# Reading a nanobody interface on an ACB domain, side chain by side chain

An alanine, with only a methyl group for a side chain, lies on a helix at the heart of this binding site, among leucines, phenylalanines and charged residues. The target is an ACB domain-containing protein from *Polarella glacialis*, and the binder is a 119-residue nanobody. All structures here are predicted, and every change in binding is a computer model's judgment of those structures, with nothing measured.

Target sequence: MAGLEERYQKAVAFVGAWDAGKTMPNDRKLLCYGFFKQAAVGDVDSDQPYAVQFEKRSKWDAWNAVKGMSKEDAMKNYIEELEKQIKDFDPQNSGF

Starting nanobody: QVQLVESGGGLVQAGGSLRLSCGASGTIANAFALGWYRQASGKQRELVASIIGPNVLNYADSVKGRFTISRDNAKNTVYLQMNSLKPEDTAVYYCKAYFYRGGIFTEYWGQGTQVTVSS

Computed backbone of the complex, before any changes:
């Protein structure tokens, strides 16, 4: 747990400074977003936004898709997804 | 438009096994999430298992170690292998597919298949 949480926090910090992540396809960004919210907050407990609120709705739906996932698993999956994104889109980067 | 059709439900004794299949009328390879939900009489529909992205598996605590979700992209089919079944698993089981296209999610549901576990 302690080592996992430390690695997770490094991953979150990495994403904040990662230029290639800014041009990532939206579906890949939303995977990380869902895991991030599940790890940080737990299950989504708000109502689904109206469909015309595109950005809010997409973020909510991504979070809702991981509802029920434990904090520990959400952190592990965030790290794993980020490692895959680095490999797929920025393979020369040594990572976090 | 994707149509989902569940099959494989039925009556089974406690301790037994069933394998549910969910056939899709279109590709599931690019689905954001695929899942199985269940609804027991008089209760809310609950998540049983899901595949998120290409390979992240998520299970309800009540089924961990007993149920396995899987997919066959070539056959556009999602499976739920249910082992060590208990009477509490009795429910209508629904397949769900979640797609992200054009900036929005669209969800599709099957019509459901009944699973009844007798003691």
């Amino acid at each position: 747990m302690a080592g996992l949480e430390e690695r997770y926090q490094k991953a979150v910090a990495f994403v904040g400074a990662w230029d290639a992540g800014k041009t990532m396809p939206n579906d890949r960004k939303l995977l990380c977003y869902g895991f991030f919210k599940q790890a940080a907050v737990g299950d989504v407990d708000s109502d689904q936004p109206y469909a015309v609120q595109f950005e809010k709705r997409s973020k909510w739906d991504a979070w809702n898709a991981v509802k029920g996932m434990s904090k520990e698993d959400a952190m592990k999956n965030y790290i794993e997804e980020l490692e895959k994104q680095i490999k797929d889109f920025d393979p020369q980067n040594s990572g976090f | 438009q994707v149509q989902l059709v569940e099959s494989g439900g039925g009556l089974v004794q406690a301790g037994g096994s069933l394998r549910l299949s969910c056939g899709a009328s279109g590709t599931i390879a690019n689905a954001f999430a695929l899942g199985w939900y269940r609804q027991a009489s008089g209760k809310q529909r609950e998540l049983v298992a899901s595949i998120i992205g290409p390979n992240v598996l998520n299970y309800a605590d009540s089924v961990k170690g007993r149920f396995t979700i899987s997919r066959d992209n070539a056959k556009n089919t999602v499976y739920l292998q249910m082992n060590s079944l208990k009477p509490e698993d009795t429910a209508v089981y629904y397949c769900k597919a979640y797609f992200y296209r054009g900036g929005i999610f669209t969800e599709y549901w099957g019509q459901g298949t009944q699973v009844t576990v007798s003691s």

Numbering runs sequentially along each chain and follows no antibody scheme. The central alanine is the target's Ala65, and the nanobody approaches the site with all three binding loops, CDR1, CDR2 and CDR3. Each mutant is made from the baseline, the best design so far, and is compared with it.

## 1. p.Ala33Met

What does a longer side chain do at position 33 of CDR1? The predicted effect is positive. The binder's alanine only grazes the target's Ala65, whereas methionine packs against it, probably filling spare room with nonpolar surface. This mutant becomes the baseline.

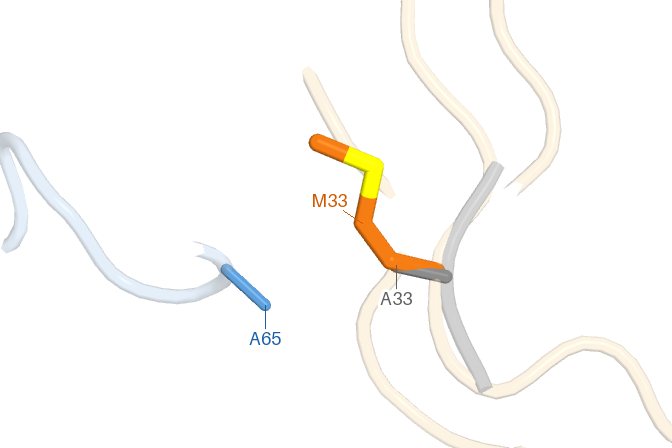
Close-up of p.Ala33Met beside target Ala65, with the old side chain gray, the new one orange and target residues blue. Each close-up shows one of several predicted models, with close polar atoms joined by dashes; a bond that most other predictions lack is treated as absent in the text.

## 2. p.Phe32Asn

Next door in CDR1, can asparagine stand in for phenylalanine? The mutant ranks far lower. The binder's Phe32 rests on target Leu30, Leu31, Ala62 and Ala65, a thoroughly hydrophobic patch. With asparagine, the model cannot place the nanobody reliably. A small polar amide is presumably a poor cover for that surface.

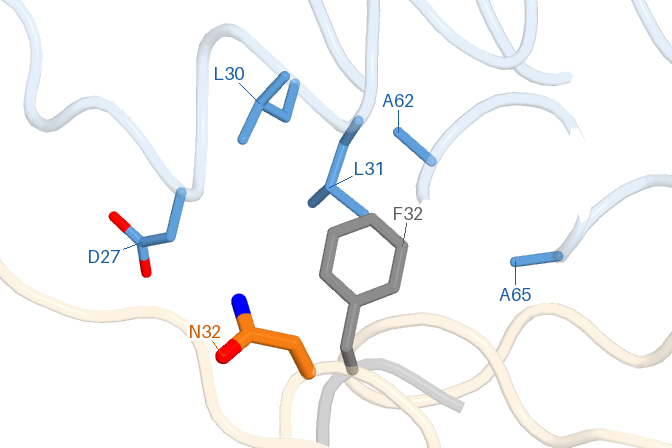
p.Phe32Asn with target Asp27, Leu30, Leu31, Ala62 and Ala65.

## 3. p.Tyr100Gln

How does glutamine fare in place of Tyr100 in CDR3? It gives a much poorer predicted binder. Tyrosine lies against target Asn26, Asp27 and Leu30, while the mutant has no dependable pose. Glutamine can form hydrogen bonds, but it lacks the broad ring that may matter here.

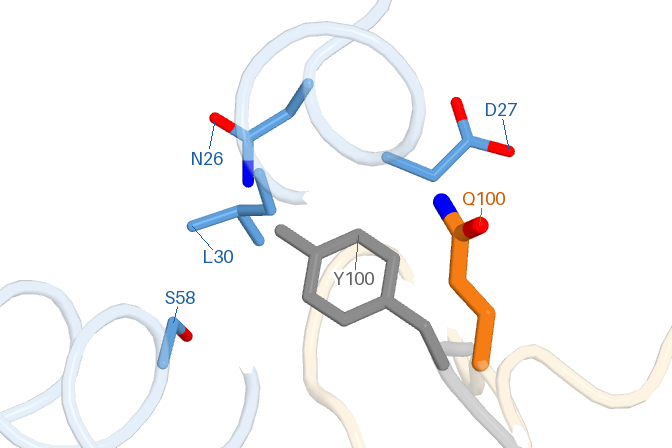
p.Tyr100Gln with target Asn26, Asp27, Leu30 and Ser58.

## 4. p.Phe32Met

Back in CDR1, what happens if Phe32 becomes methionine, which is also hydrophobic? The predicted effect is strongly negative. As with asparagine, no convincing complex emerges. Being nonpolar is evidently not enough, and the target's leucines and alanines seem to need the size and rigid shape of the ring.

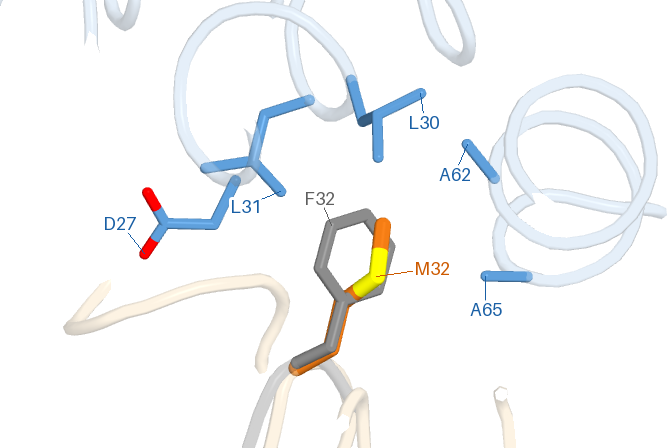
p.Phe32Met with target Asp27, Leu30, Leu31, Ala62 and Ala65.

## 5. p.Asn58Ser

Is serine interchangeable with asparagine at position 58 of CDR2? The mutant falls far below the baseline in rank. The binder's Asn58 hydrogen-bonds to the backbone of target Lys67 and packs on Met69, both in a loop. The serine version leaves the pose uncertain, perhaps because its shorter side chain cannot reach that backbone.

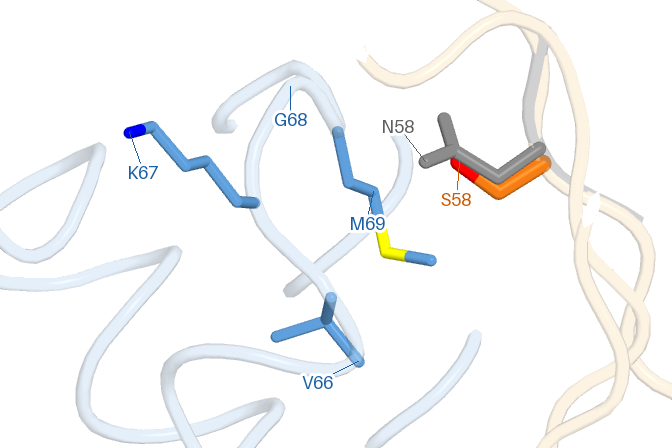
p.Asn58Ser with target Val66, Lys67, Gly68 and Met69.

## 6. p.Phe105Arg

What about arginine for Phe105 in CDR3? This is a far poorer predicted binder. In the baseline, the ring contacts target Leu30, Ser58, Asp61 and Ala62. Arginine might in principle pair with Asp61, yet the model settles on no trustworthy arrangement. Burying a charge on this partly nonpolar surface, near the target's Arg57, is plausibly too costly.

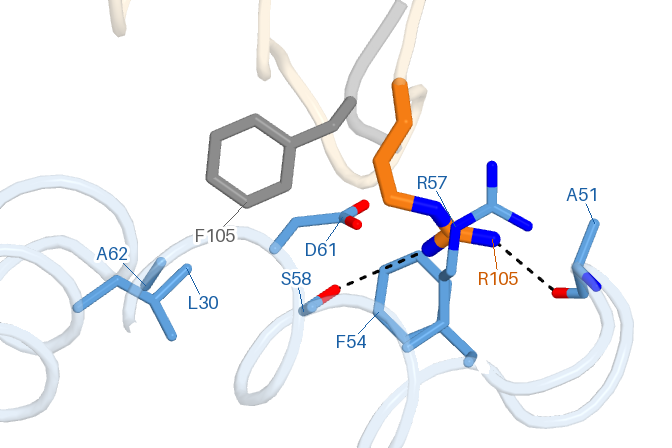
p.Phe105Arg with target Leu30, Ala51, Phe54, Arg57, Ser58, Asp61 and Ala62.

## 7. p.Tyr98Leu

Where does leucine in place of CDR3's Tyr98 leave the design? It ranks much higher and becomes the baseline, keeping Met33. Before the mutation, tyrosine hydrogen-bonds to target Asp61 and packs on Asp61 and Ala65. Leucine merely brushes Ala65, so the contacts do not explain the gain. Relief of crowding is one possibility.

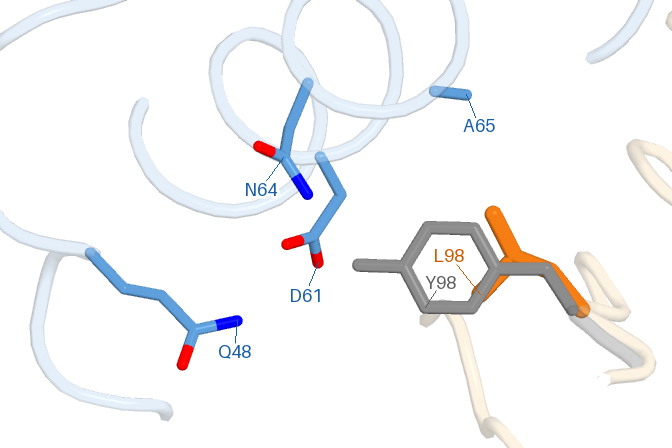
p.Tyr98Leu with target Gln48, Asp61, Asn64 and Ala65.

## 8. p.Val56Gln

Suppose Val56 in CDR2 becomes glutamine: which way does the prediction move? The effect is negative, and large. Both residues pack on target Phe35 and Asn77, and glutamine even adds a hydrogen bond to the Asn77 backbone. However, the binder's Met33 loses its packing on Ala65. The longer, polar side chain may disturb the neighboring fit by more than its new bond repays.

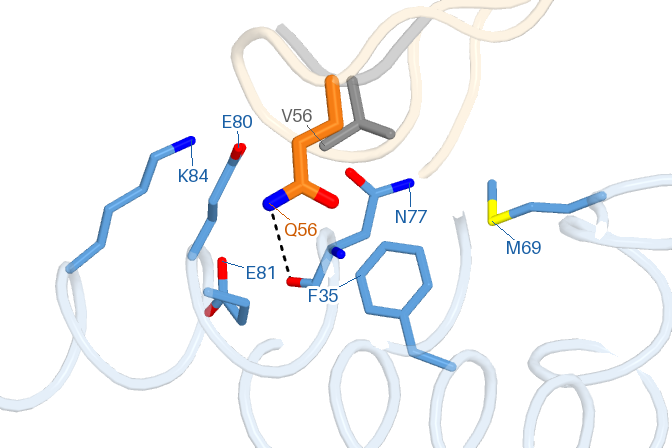
p.Val56Gln with target Phe35, Met69, Asn77, Glu80, Glu81 and Lys84.

## 9. p.Phe105Met

How does methionine do at position 105 of CDR3? The mutant is a better predicted binder. Methionine keeps phenylalanine's contacts with target Ser58 and Asp61 but gives up Leu30 and Ala62.

The surroundings adjust too. The binder's Ser50 gains a hydrogen bond to the Ala65 backbone, Ile52 trades Phe35 for Ala65, Phe32 trades Ala65 for Asp27, and Gly103 loses its backbone hydrogen bond to Ser58. A flexible side chain without arginine's charge may let the interface settle more comfortably. Met105 joins Met33 and Leu98 in the baseline.

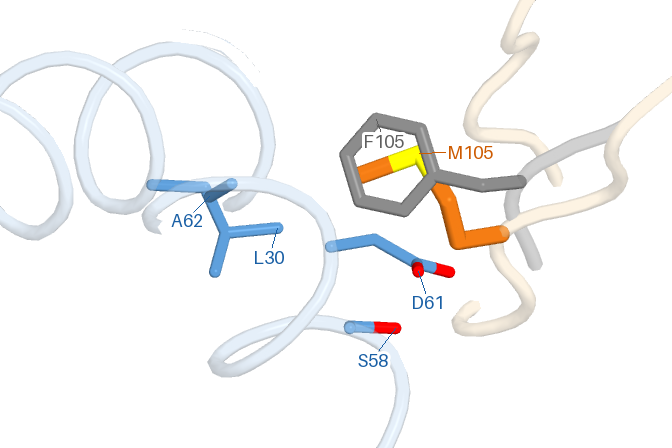
p.Phe105Met with target Leu30, Ser58, Asp61 and Ala62.

## 10. p.Ile52Gln

What follows when glutamine replaces Ile52 in CDR2? The design ranks far lower. Isoleucine packs on target Ala65 and Val66, and glutamine touches both and reaches Phe35 as well. These partners are all nonpolar, so the amide probably gives up water without finding a hydrogen bond in return.

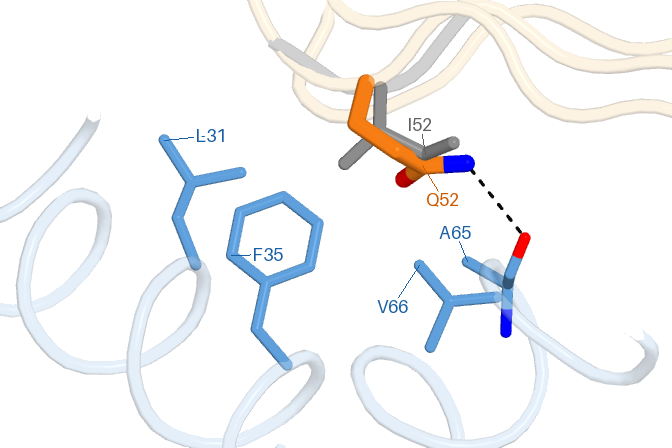
p.Ile52Gln with target Leu31, Phe35, Ala65 and Val66.

## 11. p.Asn55Asp

Does a negative charge at position 55 of CDR2 make a difference? The predicted effect is roughly neutral, and the baseline stays. Asparagine's hydrogen bond to target Lys84 becomes a salt bridge, while the binder's Phe32 loses contact with Asp27. Water competes well for charged groups, which may be why the ion pair brings no clear advantage.

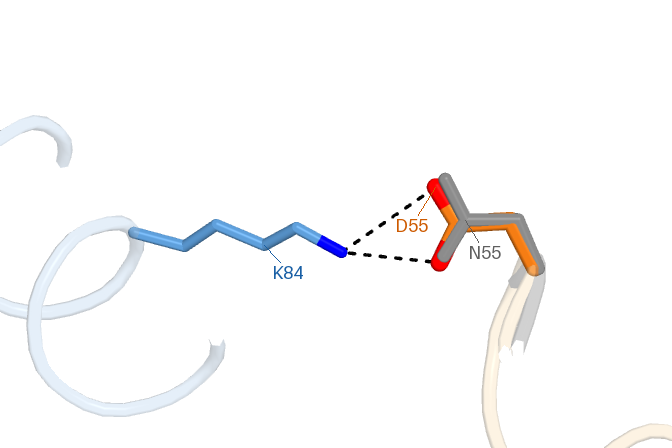
p.Asn55Asp with target Lys84.

## 12. p.Tyr100Asp

And aspartate in place of Tyr100 in CDR3? Here the predicted effect is sharply negative. Aspartate packs on target Asp27 and hydrogen-bonds to its backbone, but abandons Asn26 and Leu30 and brings like charges together. Elsewhere, the binder's Gly103 regains its bond to Ser58, while Ser50 loses its bond to Ala65. Repulsion likely compounds the loss of the ring.

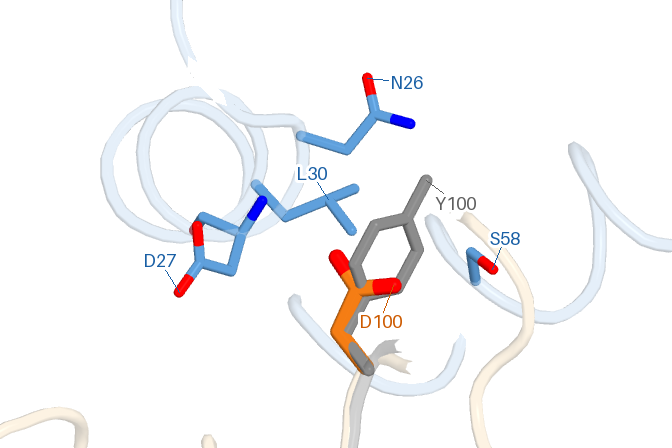
p.Tyr100Asp with target Asn26, Asp27, Leu30 and Ser58.

## 13. p.Ile52Tyr

How does CDR2 respond to tyrosine at position 52? The mutant ranks about level with the baseline, which is retained. Tyrosine keeps isoleucine's contacts with target Ala65 and Val66, adds Leu31, Phe35 and Met69, and hydrogen-bonds to the Ala65 backbone. Meanwhile, the binder's Glu107 loses a salt bridge with target Arg57, possibly offsetting these gains. Taken with glutamine's result, this suggests that the position accepts bulk if it is largely hydrophobic.

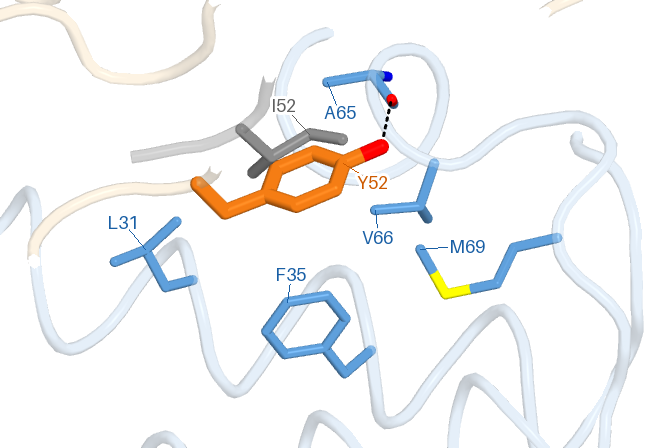
p.Ile52Tyr with target Leu31, Phe35, Ala65, Val66 and Met69.

## 14. p.Ser50Met

What comes of exchanging CDR2's Ser50 for methionine? The result is a much poorer predicted binder. Serine's hydrogen bond to the target's Ala65 backbone disappears, methionine only skims Ala65, Val66 and Met69, and the nanobody shifts.

The binder's Ile52 moves from Ala65 and Val66 to Phe35, its Val56 moves from Phe35 to Glu80, and its Lys64 forms a salt bridge with target Asp73. Methionine seems too large to fit without dislodging the loop.

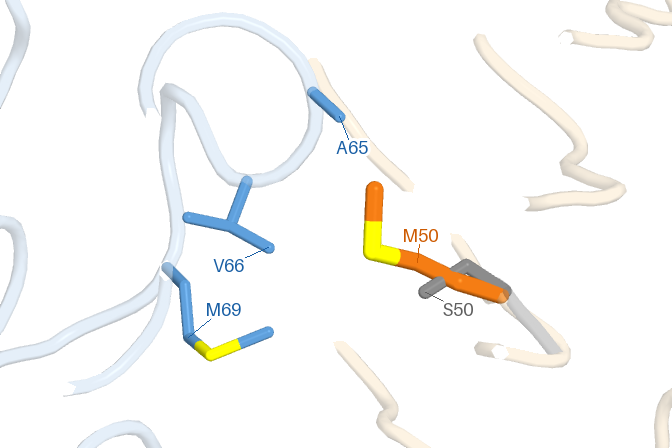
p.Ser50Met with target Ala65, Val66 and Met69, the old binder laid onto the new pose.

## 15. p.Tyr100Lys

With the target's Asp27 nearby, how does lysine do at position 100 of CDR3? It ranks far lower. Tyrosine's packing on Asn26, Asp27 and Leu30 gives way to a complex the model cannot place with confidence. A complementary charge apparently cannot replace the ring.

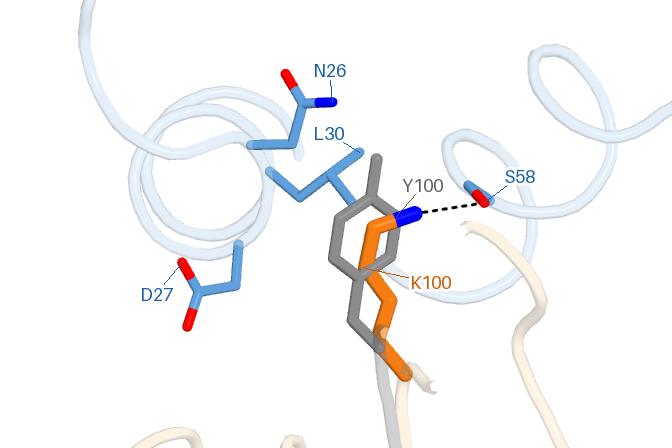
p.Tyr100Lys with target Asn26, Asp27, Leu30 and Ser58.

## 16. p.Tyr100Leu

What does hydrophobic leucine do at that same position? The predicted effect is strongly negative. Leucine touches target Asn26, Asp27 and Leu30, just as tyrosine does, so the list of partners cannot account for the drop. All the replacements tried here lack tyrosine's flat ring and its phenolic hydroxyl, and either could be what matters.

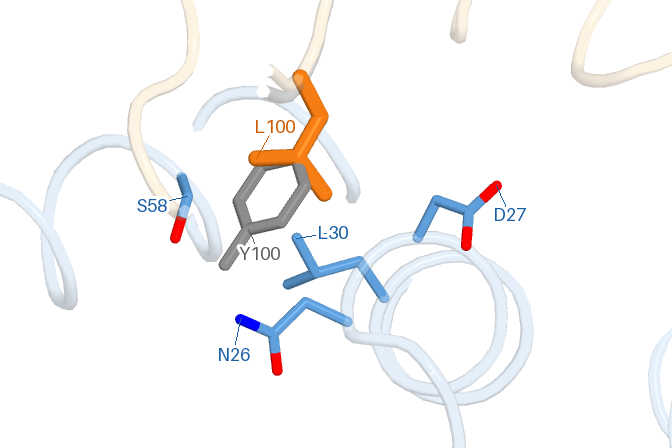
p.Tyr100Leu with target Asn26, Asp27, Leu30 and Ser58.

## What this target wants

The best design is mutant 9, carrying p.Ala33Met, p.Tyr98Leu and p.Phe105Met. It ranks far higher than the starting nanobody, and its interface is predicted with confidence.

Final nanobody: QVQLVESGGGLVQAGGSLRLSCGASGTIANAFMLGWYRQASGKQRELVASIIGPNVLNYADSVKGRFTISRDNAKNTVYLQMNSLKPEDTAVYYCKALFYRGGIMTEYWGQGTQVTVSS

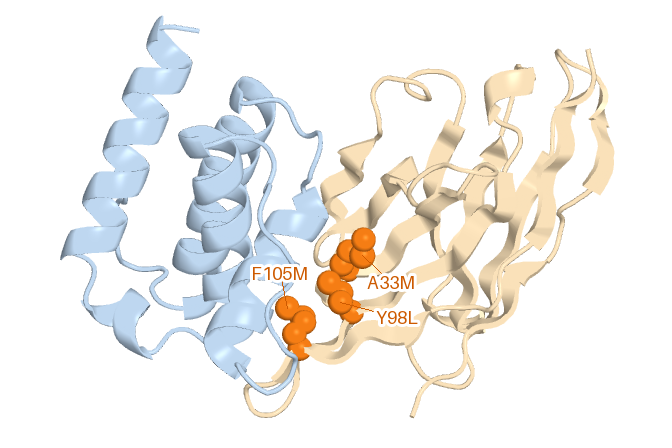
The final complex, with the target pale blue, the binder pale orange and side chains that differ from the start as orange spheres.

The predictions favor keeping the binder's aromatic anchors: Phe32 on target Leu30, Leu31 and Ala62, and Tyr100 against Asn26, Asp27 and Leu30. Beside them, they prefer nonaromatic hydrophobic residues, with Met33 on Ala65, Leu98 by Asp61, and Met105 on Ser58 and Asp61.

In CDR2, they favor a small Ser50 and an Asn58, which hydrogen-bond to the target backbone at Ala65 and Lys67 respectively. Position 52 suits isoleucine or tyrosine over Ala65 and Val66, and position 56 suits compact valine against Phe35 and Asn77. Position 55 takes asparagine or aspartate opposite Lys84.

The computed results argue against removing the rings at 32 and 100, placing glutamine at 52 or 56, arginine at 105 or methionine at 50, and shortening Asn58. On this surface, they reward a side chain's shape and chemical fit more reliably than an added hydrogen bond or salt bridge.